What a nanobody needs at one face of Hsp15

Our target is the ribosome-associated heat shock protein Hsp15 (HslR) from Maricaulaceae, possibly one domain of it. The binder is a nanobody. All structures and binding outcomes here are computed from models of the two proteins together; none is measured.

The target's sequence: MSDDAKDNAGVRIDIWLFRARFAKSRAVAAERIASGRIRLERQGQINPVRKPAQTVQPGDFLTLPLKSGPLRIEICALGTRRGPAAEAMALYRVVDIAGP
The starting nanobody: QVQLQESGGGLVQAGGSLRLSCAASGITSDMEYVAWYRQTPGKQRERIAIIEDEDNMDYVDSVKGRFTISRDDAKNTMYLQMNSLIPEDTAVYYCNLNIDPDDDDDMFWGRGTQVTVSS

A model of the two together, with the target as the first chain:
Amino acid sequence: MSDDAKDNAGVRIDIWLFRARFAKSRAVAAERIASGRIRLERQGQINPVRKPAQTVQPGDFLTLPLKSGPLRIEICALGTRRGPAAEAMALYRVVDIAGP
Amino acid sequence: QVQLQESGGGLVQAGGSLRLSCAASGITSDMEYVAWYRQTPGKQRERIAIIEDEDNMDYVDSVKGRFTISRDDAKNTMYLQMNSLIPEDTAVYYCNLNIDPDDDDDMFWGRGTQVTVSS
């Protein structure tokens, strides 16, 4: 018996970054993940993410290393596709914005 | 380097209107999508409007029907028309620009413009 059914609330981070428009392809997402600069916070634990297959779920926080500076977001939904910008931006909430 | 400049904020009486502008400079590619956020003291910024194109816009319920987001790609400028203002709309308003320079998606923020709605 597999625990995969209990973990179906998640999606691979490379797919999620693509759906949320943080990468324009899964290949770009995979490159960004492989750099080891994305942080995943879950249940108070903050760890680097290095594997594109790492799953994410609603309630996780990601810190994304954008060229303009780190962006911290909370995952609100997993999505089903890479849709229009409004659909993509509904998948997360921006938190702790570091302003100019 | 990308810079965003908001303008058009200020003091207005309830029921009034303001038009916010956000001009982008230093960009080398088209604006992918643009958004307006607002923030009151002690709270996180709230996204209130987003536009990718005329068929792909969204608003939070509290401003729907009163605010209109638009963009002018020839001028690299986005706008927020704010009608029927109420005191609860008092906040610092920030523009947010999302572009894909050099094959990397990136997100930029303006410095904010204060809107104050008196009763």

Residues are numbered sequentially along each chain. Where does the binder sit? On the target, two helices contribute Val28 and Arg32, then Ala85, Ala86, Met89 and Ala90. Strands add Leu66, Leu71, Tyr92, Arg93 and Val94, and loops add Arg21, Phe22, Ala23, Lys24, Lys67 and Ser68, among others. So the site mixes greasy patches with many positive charges.

How does the starting nanobody meet it? In CDR1, Glu32 pairs with target Arg21, and Tyr33 lies against Ala85 and Met89. In CDR2, Ile50 covers Ala85, Ala86 and Met89, while Glu52 also pairs with Arg21. CDR3 carries a run of aspartates facing Lys24, Arg32, Lys67 and Ser68, followed by Met107 and Phe108. Framework residues Gln44, Arg45, Arg47 and Trp109 complete the contact. This is the first baseline, and each round is judged against the baseline of the moment.

1. What would you expect if Tyr33Lys were applied to the binder and then tested against the target? Tyr33, in CDR1, rests its ring on target Ala85 and Met89. Lysine is long, flexible and positively charged.

Prediction: expect much weaker binding, and the baseline stays. The model finds no placement it trusts for Lys33, so its new contacts can't be read. A likely reason is charge: lysine brings a positive group to a greasy patch that has Arg21 close by.

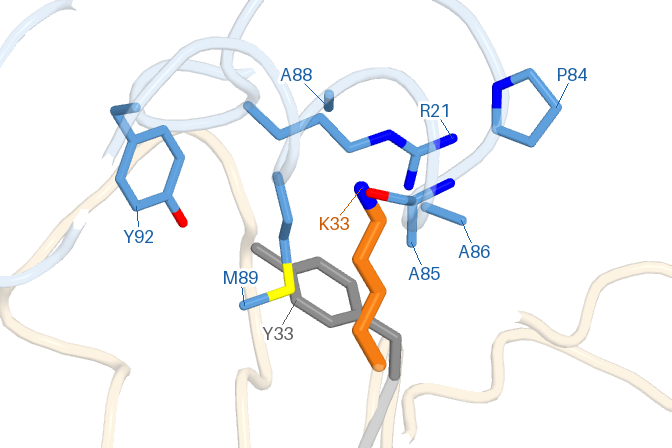
Tyr33Lys, with the variant laid onto the earlier design's pose, near target Arg21, Ala85 and Met89; the old side chain is gray, the new one orange and the target's residues blue. Only one of the repeated predictions is pictured each time, with dashes for its possible hydrogen bonds; the text counts only contacts that most of the models share.

2. Gain, loss or no change from Glu32Tyr? Glu32 is the CDR1 neighbor of Tyr33, and its negative charge forms a salt bridge with target Arg21. Tyrosine offers a large aromatic ring but no charge.

Prediction: loss, of moderate size, so Glu32 stays in the baseline. Tyr32 finds no lasting partner on the target. Elsewhere, Gln44 reaches Arg93 and Pro101 reaches Ala23, but Asn56 leaves Pro84, Asp100 loses its salt bridge with Lys24, and the Asp106 side chain drops its hydrogen bond to the Lys67 backbone. The probable cause is that Arg21 loses a negative partner.

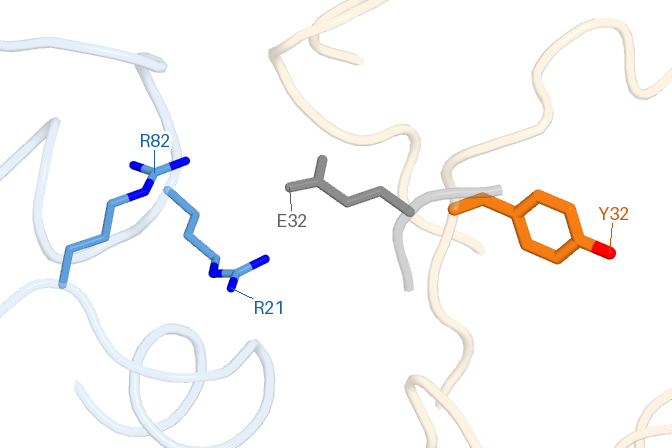
Glu32Tyr, beside target Arg21 and Arg82.

3. Assuming the Ile50Thr variant were built, would it beat the baseline at binding the target? Ile50, in CDR2, lies against target Ala85, Ala86 and Met89. Threonine is smaller and more polar.

Prediction: probably not; the two come out about even, and the baseline is kept. Thr50 holds on to Met89 only. Ala35 now also meets Met89, and Met107 meets Phe22, while Asn56 leaves Pro84 and Asp106 no longer packs against Ser68. Perhaps the new greasy contacts offset what the smaller side chain gives up.

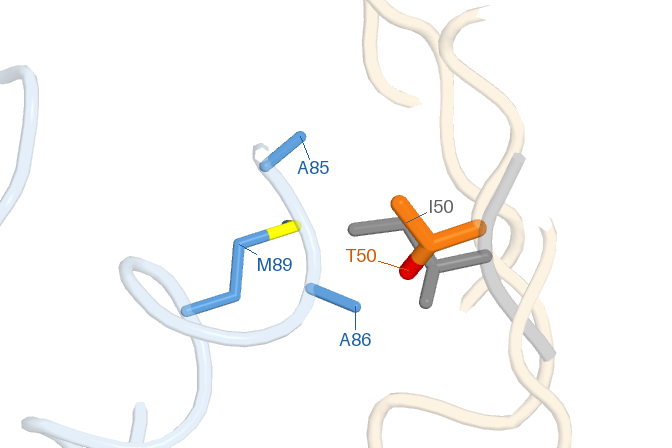
Ile50Thr, beside target Ala85, Ala86 and Met89.

4. Hypothetically, would Tyr33Gln make this binder worse at binding the target, or better? We are back at the CDR1 tyrosine that covers Ala85 and Met89. Glutamine is polar like lysine, but uncharged.

Prediction: worse, and by a wide margin; Tyr33 remains. Again the modeled pose is too uncertain to show what the new residue touches. The likely problem is polarity, since glutamine's amide is a poor match for an alanine and a methionine.

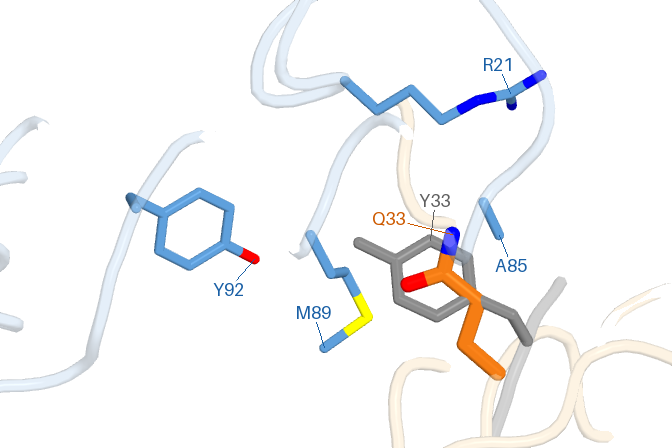
Tyr33Gln, beside target Arg21, Ala85, Met89 and Tyr92.

5. Consider a statement: Asn56Thr + Asp104Ser would impair recognition of the target. True? Asn56, in CDR2, touches target Pro84. Asp104, in CDR3, forms salt bridges with Arg32 and Lys67 and packs against Lys67.

Prediction: true, recognition would be plainly impaired, and neither change is kept. Thr56 has no stable contact, and Ser104 merely rests on Arg32. The side chain of Gln44 also loses its hydrogen bond to the Asp96 backbone, and Asp106 loses a hydrogen bond to Ser68 along with its packing there. The loss of a negative charge between two positive residues may matter most, but the pair was tried together, so the blame can't be divided.

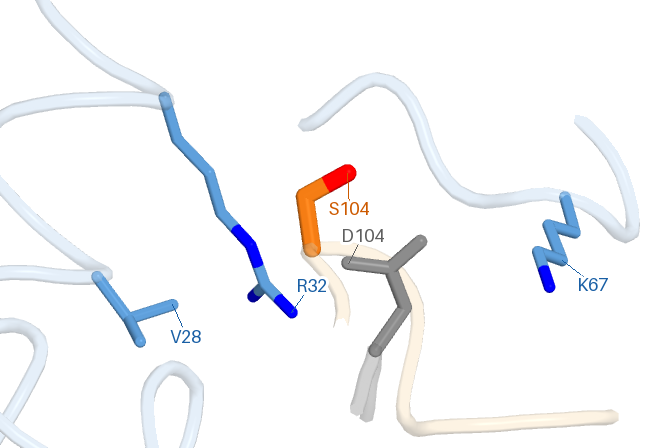
Asp104Ser, beside target Val28, Arg32 and Lys67.

6. Does Tyr33Trp + Met107Val make this binder stickier to the target? Tyr33 covers Ala85 and Met89. Met107, late in CDR3, packs against target Leu71, and its backbone hydrogen-bonds to Ser68. One change enlarges an aromatic ring; the other shortens a greasy side chain.

Prediction: no, far less sticky, and the baseline is unchanged. The model can't place either new side chain reliably. Both replacements are still greasy, so size is the likelier trouble, though nothing here tells us which of the two is responsible.

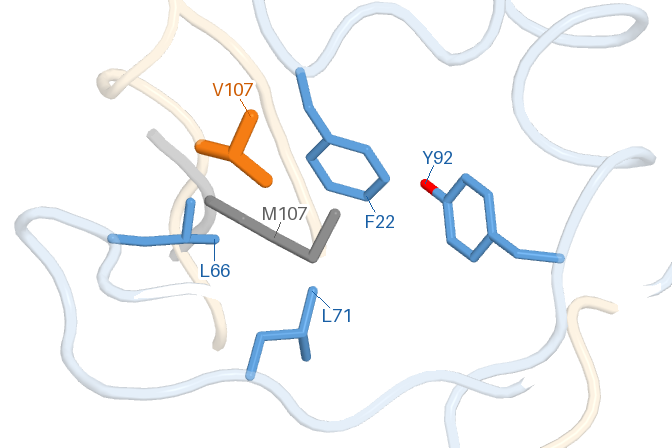
Met107Val, beside target Phe22, Leu66, Leu71 and Tyr92.

7. What would you expect if Glu32Asp + Pro101Ile were applied to the binder and then tested against the target? Glu32 pairs with target Arg21. Pro101, in CDR3, makes only marginal contact with Lys67. The first change shortens an acid while keeping its charge; the second swaps a rigid proline for a greasy isoleucine.

Prediction: expect stronger binding, probably. Both changes enter the baseline. Asp32 still pairs with Arg21, and Ile101 grazes Lys67 much as proline did. The contacts therefore don't explain the gain, and the two changes can't be credited separately.

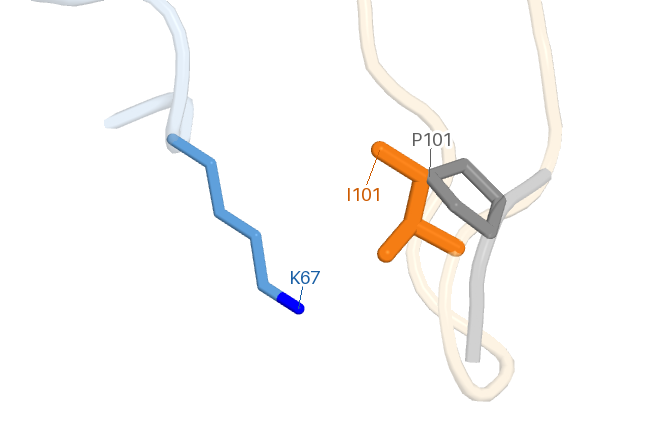
Pro101Ile, beside target Lys67.

8. Gain, loss or no change from Tyr33Ala + Asp100Glu? Tyr33 still covers Ala85 and Met89. Asp100, in CDR3, packs against target Lys24 and forms a salt bridge with it. Alanine removes nearly all of the tyrosine side chain; glutamate lengthens the acid.

Prediction: no change, or close to it, so the baseline stands. Ala33 only brushes Ala85, while Glu100 keeps both contacts with Lys24. Asn98 now reaches Met89, but the side chains of Arg47 and Asp105 lose hydrogen bonds to the backbones of Met89 and Ala23, and Asp105 leaves Phe22. Perhaps a small, nonpolar residue is tolerable at 33, unless Glu100 is hiding a cost.

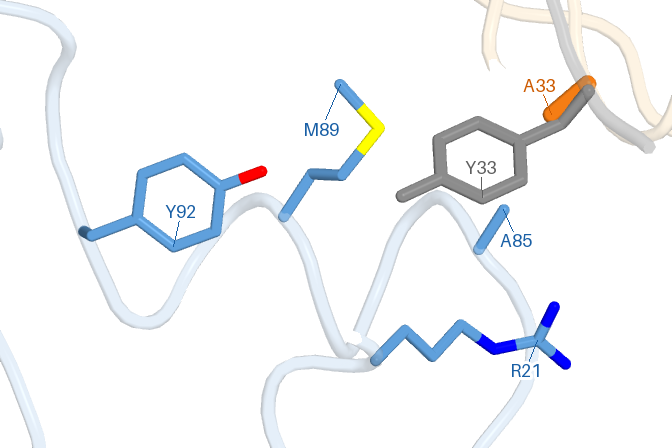
Tyr33Ala, beside target Arg21, Ala85, Met89 and Tyr92.

9. Assuming the Asp100Phe variant were built, would it beat the baseline at binding the target? This time Asp100 gives up its charge altogether, and with it the salt bridge to Lys24, for an aromatic ring.

Prediction: most likely, yes, and Phe100 joins the baseline. The ring settles against target Phe22. Next to it, Asp105 moves from Phe22 and the Ala23 backbone to Arg32, where it forms a salt bridge, while Asp104 gives up its own bridge to Arg32. A fair inference is that aromatic contact with Phe22 is worth more here than one charge pair with Lys24.

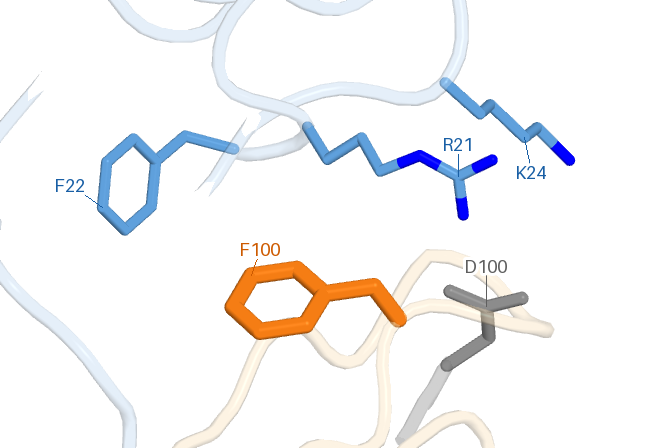
Asp100Phe, beside target Arg21, Phe22 and Lys24.

10. Hypothetically, would Tyr33Leu + Asp106Gln make this binder worse at binding the target, or better? In the current baseline Tyr33 touches Arg21 as well as Ala85 and Met89. Asp106, in CDR3, packs against target Lys67 and Ser68 and hydrogen-bonds to Ser68, including its backbone. Leucine is greasy but not aromatic; glutamine is longer than aspartate and neutral.

Prediction: worse, by a large margin, and neither change is kept. No trustworthy position emerges for either residue. Losing the negative charge near Lys67 could contribute, but the pair leaves the two effects tangled.

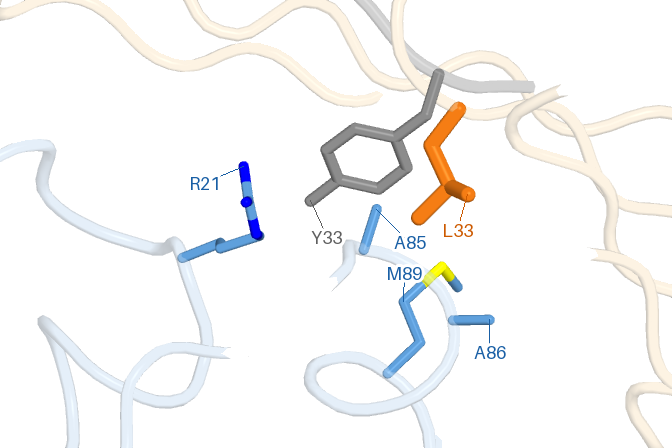
Tyr33Leu, beside target Arg21, Ala85, Ala86 and Met89.

11. Here is another statement: Asp103Tyr would impair recognition of the target. True? Asp103, in the middle of CDR3, forms a salt bridge with target Lys24. Tyrosine can't replace that charge.

Prediction: not true; recognition stays about steady, and Asp103 remains in the baseline. Tyr103 just grazes Arg32. Around it, Arg45 meets Ile97, Met107 meets Val94, and the backbones of Asp105 and target Lys67 hydrogen-bond. In exchange, Gln44 leaves Val95, Asp105 stops packing against Arg32, and the Arg47 side chain loses its hydrogen bond to the Met89 backbone. These shifts may roughly cancel the lost charge pair.

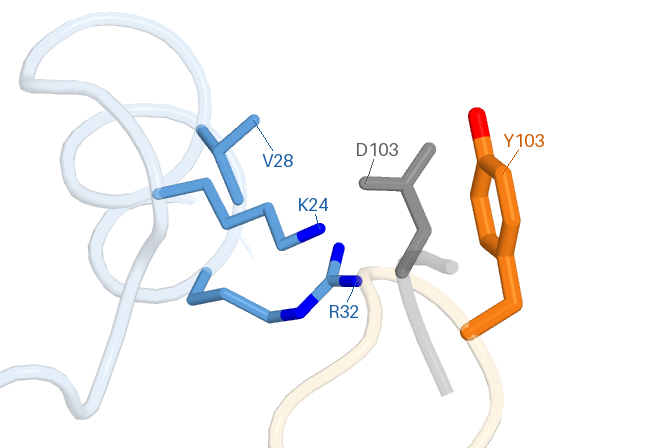
Asp103Tyr, beside target Lys24, Val28 and Arg32.

12. Does Asp102Glu + Asp104Leu make this binder stickier to the target? Asp102 has no steady partner. Asp104 now forms a salt bridge with target Lys67 alone. One change lengthens an acid; the other trades an acid for a greasy side chain.

Prediction: yes, stickier, and both changes are carried forward. Leu104 packs against Ala23, Val28 and Arg32, while Glu102 only skims Val28. Phe100 shifts from Phe22 to Lys24. Asp103 gives up its salt bridge with Lys24 but gains a backbone-to-backbone hydrogen bond with it, and packs against Val28. Leucine's greasy match with Ala23 and Val28 is the likelier source of the gain, although the pair was never separated.

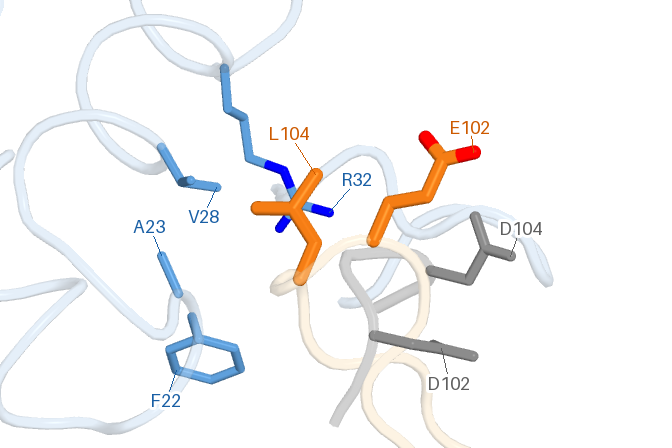
Asp104Leu and Asp102Glu, with the old binder laid onto the new pose, beside target Phe22, Ala23, Val28 and Arg32.

13. What would you expect if Asp106Pro were applied to the binder and then tested against the target? Asp106 packs against Lys67 and Ser68 and holds Ser68 through hydrogen bonds. Proline is rigid and uncharged.

Prediction: expect much weaker binding, likely; Asp106 stays. The model gives no dependable pose for Pro106. The simplest reading is that proline's side chain can neither carry the negative charge nor form the hydrogen bonds that aspartate supplies.

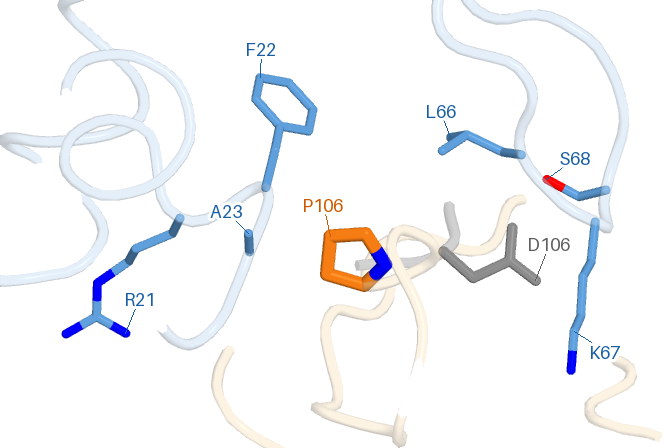
Asp106Pro, beside target Phe22, Lys67 and Ser68.

14. Gain, loss or no change from Asp105Leu? Asp105, in CDR3, packs against target Phe22, and the two residues share a backbone-to-backbone hydrogen bond. The change swaps a charged side chain for a greasy one.

Prediction: gain, and Leu105 enters the baseline. The contacts are the same in kind: Leu105 packs against Phe22 and keeps the backbone hydrogen bond. What differs is the chemistry, and a greasy side chain probably suits an aromatic neighbor better than a charged one.

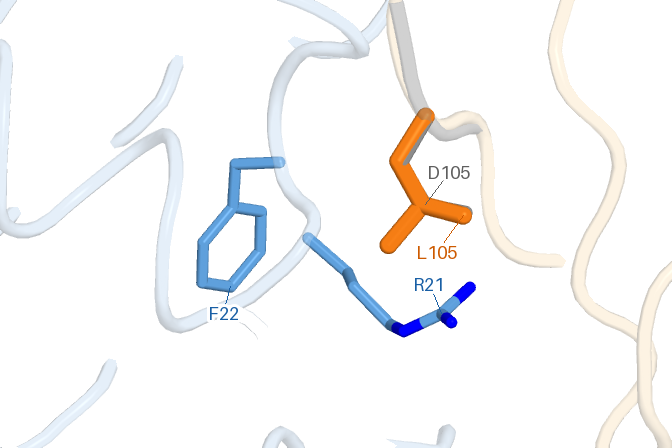
Asp105Leu, beside target Arg21 and Phe22.

15. Assuming the Asn56Gly variant were built, would it beat the baseline at binding the target? Asn56, in CDR2, has only a fleeting contact with target Pro84. Glycine has no side chain to offer.

Prediction: probably not; they'd be about even, and Asn56 is retained. Gly56 makes no steady contact. That fits a position at the edge of the interface, where there was little to lose.

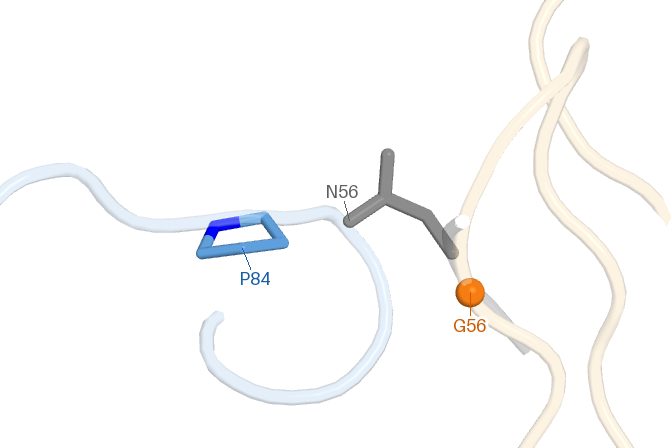
Asn56Gly, beside target Pro84.

16. Hypothetically, would Asp58Leu make this binder worse at binding the target, or better? Asp58, at the far end of CDR2, packs against target Ala86. Leucine is greasy, as is that alanine.

Prediction: neither better nor worse, to any clear degree, so Asp58 stays. Leu58 still packs against Ala86. The Gln44 side chain gains a hydrogen bond to the Asp96 backbone, but Tyr37 loses Met89 and Val94. Those exchanges may balance out.

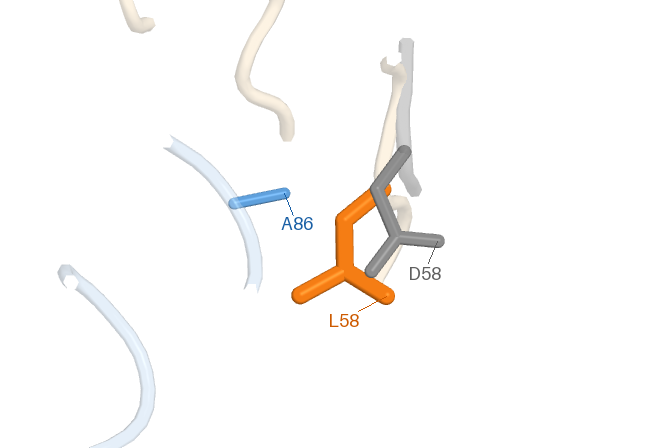
Asp58Leu, beside target Ala86.

17. One more statement to weigh: Asp58Thr + Asp106Asn would impair recognition of the target. True? Asp58 rests on Ala86; Asp106 packs against Lys67 and Ser68 and hydrogen-bonds to Ser68. Asparagine has nearly the shape of aspartate without its charge.

Prediction: true, recognition would be clearly impaired, and the baseline stands. Thr58 still touches Ala86. Asn106 keeps hydrogen bonds to Ser68 and adds one to the Lys67 backbone, but no longer packs against Lys67. Tyr37 loses Met89 and Val94, and Ile50 loses Ala85. The missing negative charge near Lys67 is a plausible cause, though Asp58Thr may share the blame.

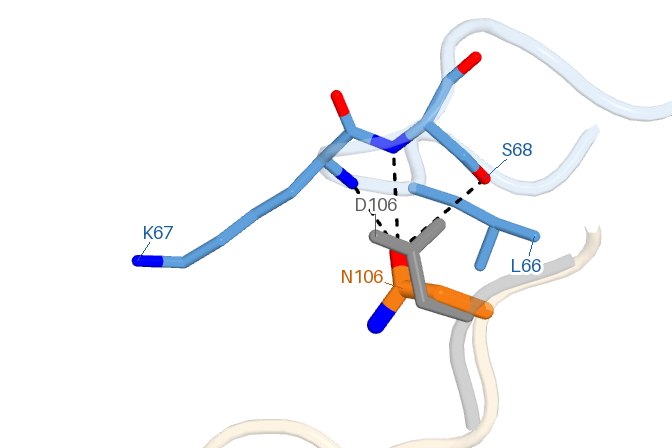
Asp106Asn, beside target Leu66, Lys67 and Ser68.

The best design overall is the baseline set in round 14, which carries Glu32Asp, Phe100, Ile101, Glu102, Leu104 and Leu105. It is predicted to bind far better than the starting nanobody.

The final nanobody: QVQLQESGGGLVQAGGSLRLSCAASGITSDMDYVAWYRQTPGKQRERIAIIEDEDNMDYVDSVKGRFTISRDDAKNTMYLQMNSLIPEDTAVYYCNLNIFIEDLLDMFWGRGTQVTVSS

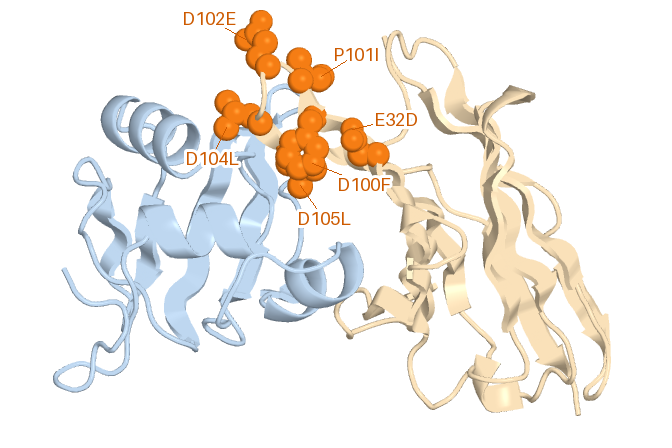
The whole final complex, with the target pale blue, the binder pale orange, and the side chains that differ from the start shown as orange spheres.

So what does this target want from a binder? The predictions favor a CDR3 that is greasy where it meets Phe22, Ala23 and Val28, with an aromatic at 100 and leucines at 104 and 105. The case for Leu104 is less certain, because it arrived together with Glu102.

They also favor keeping an acid at two places. At 32, aspartate or glutamate can pair with Arg21, whereas tyrosine can't. At 106, aspartate serves Lys67 and Ser68, and every replacement tried there did worse, though only proline was tested alone.

Position 33 favors tyrosine against Ala85 and Met89. Lysine and glutamine are best avoided, and tryptophan and leucine failed in company with other changes. Alanine held even, but alongside Asp100Glu.

Positions 50, 56, 58 and 103 look more forgiving, at least toward the single changes tried. Glu52, Met107 and Trp109 also contact the target in the final model, but no round tests any of them alone, so their importance remains an open question.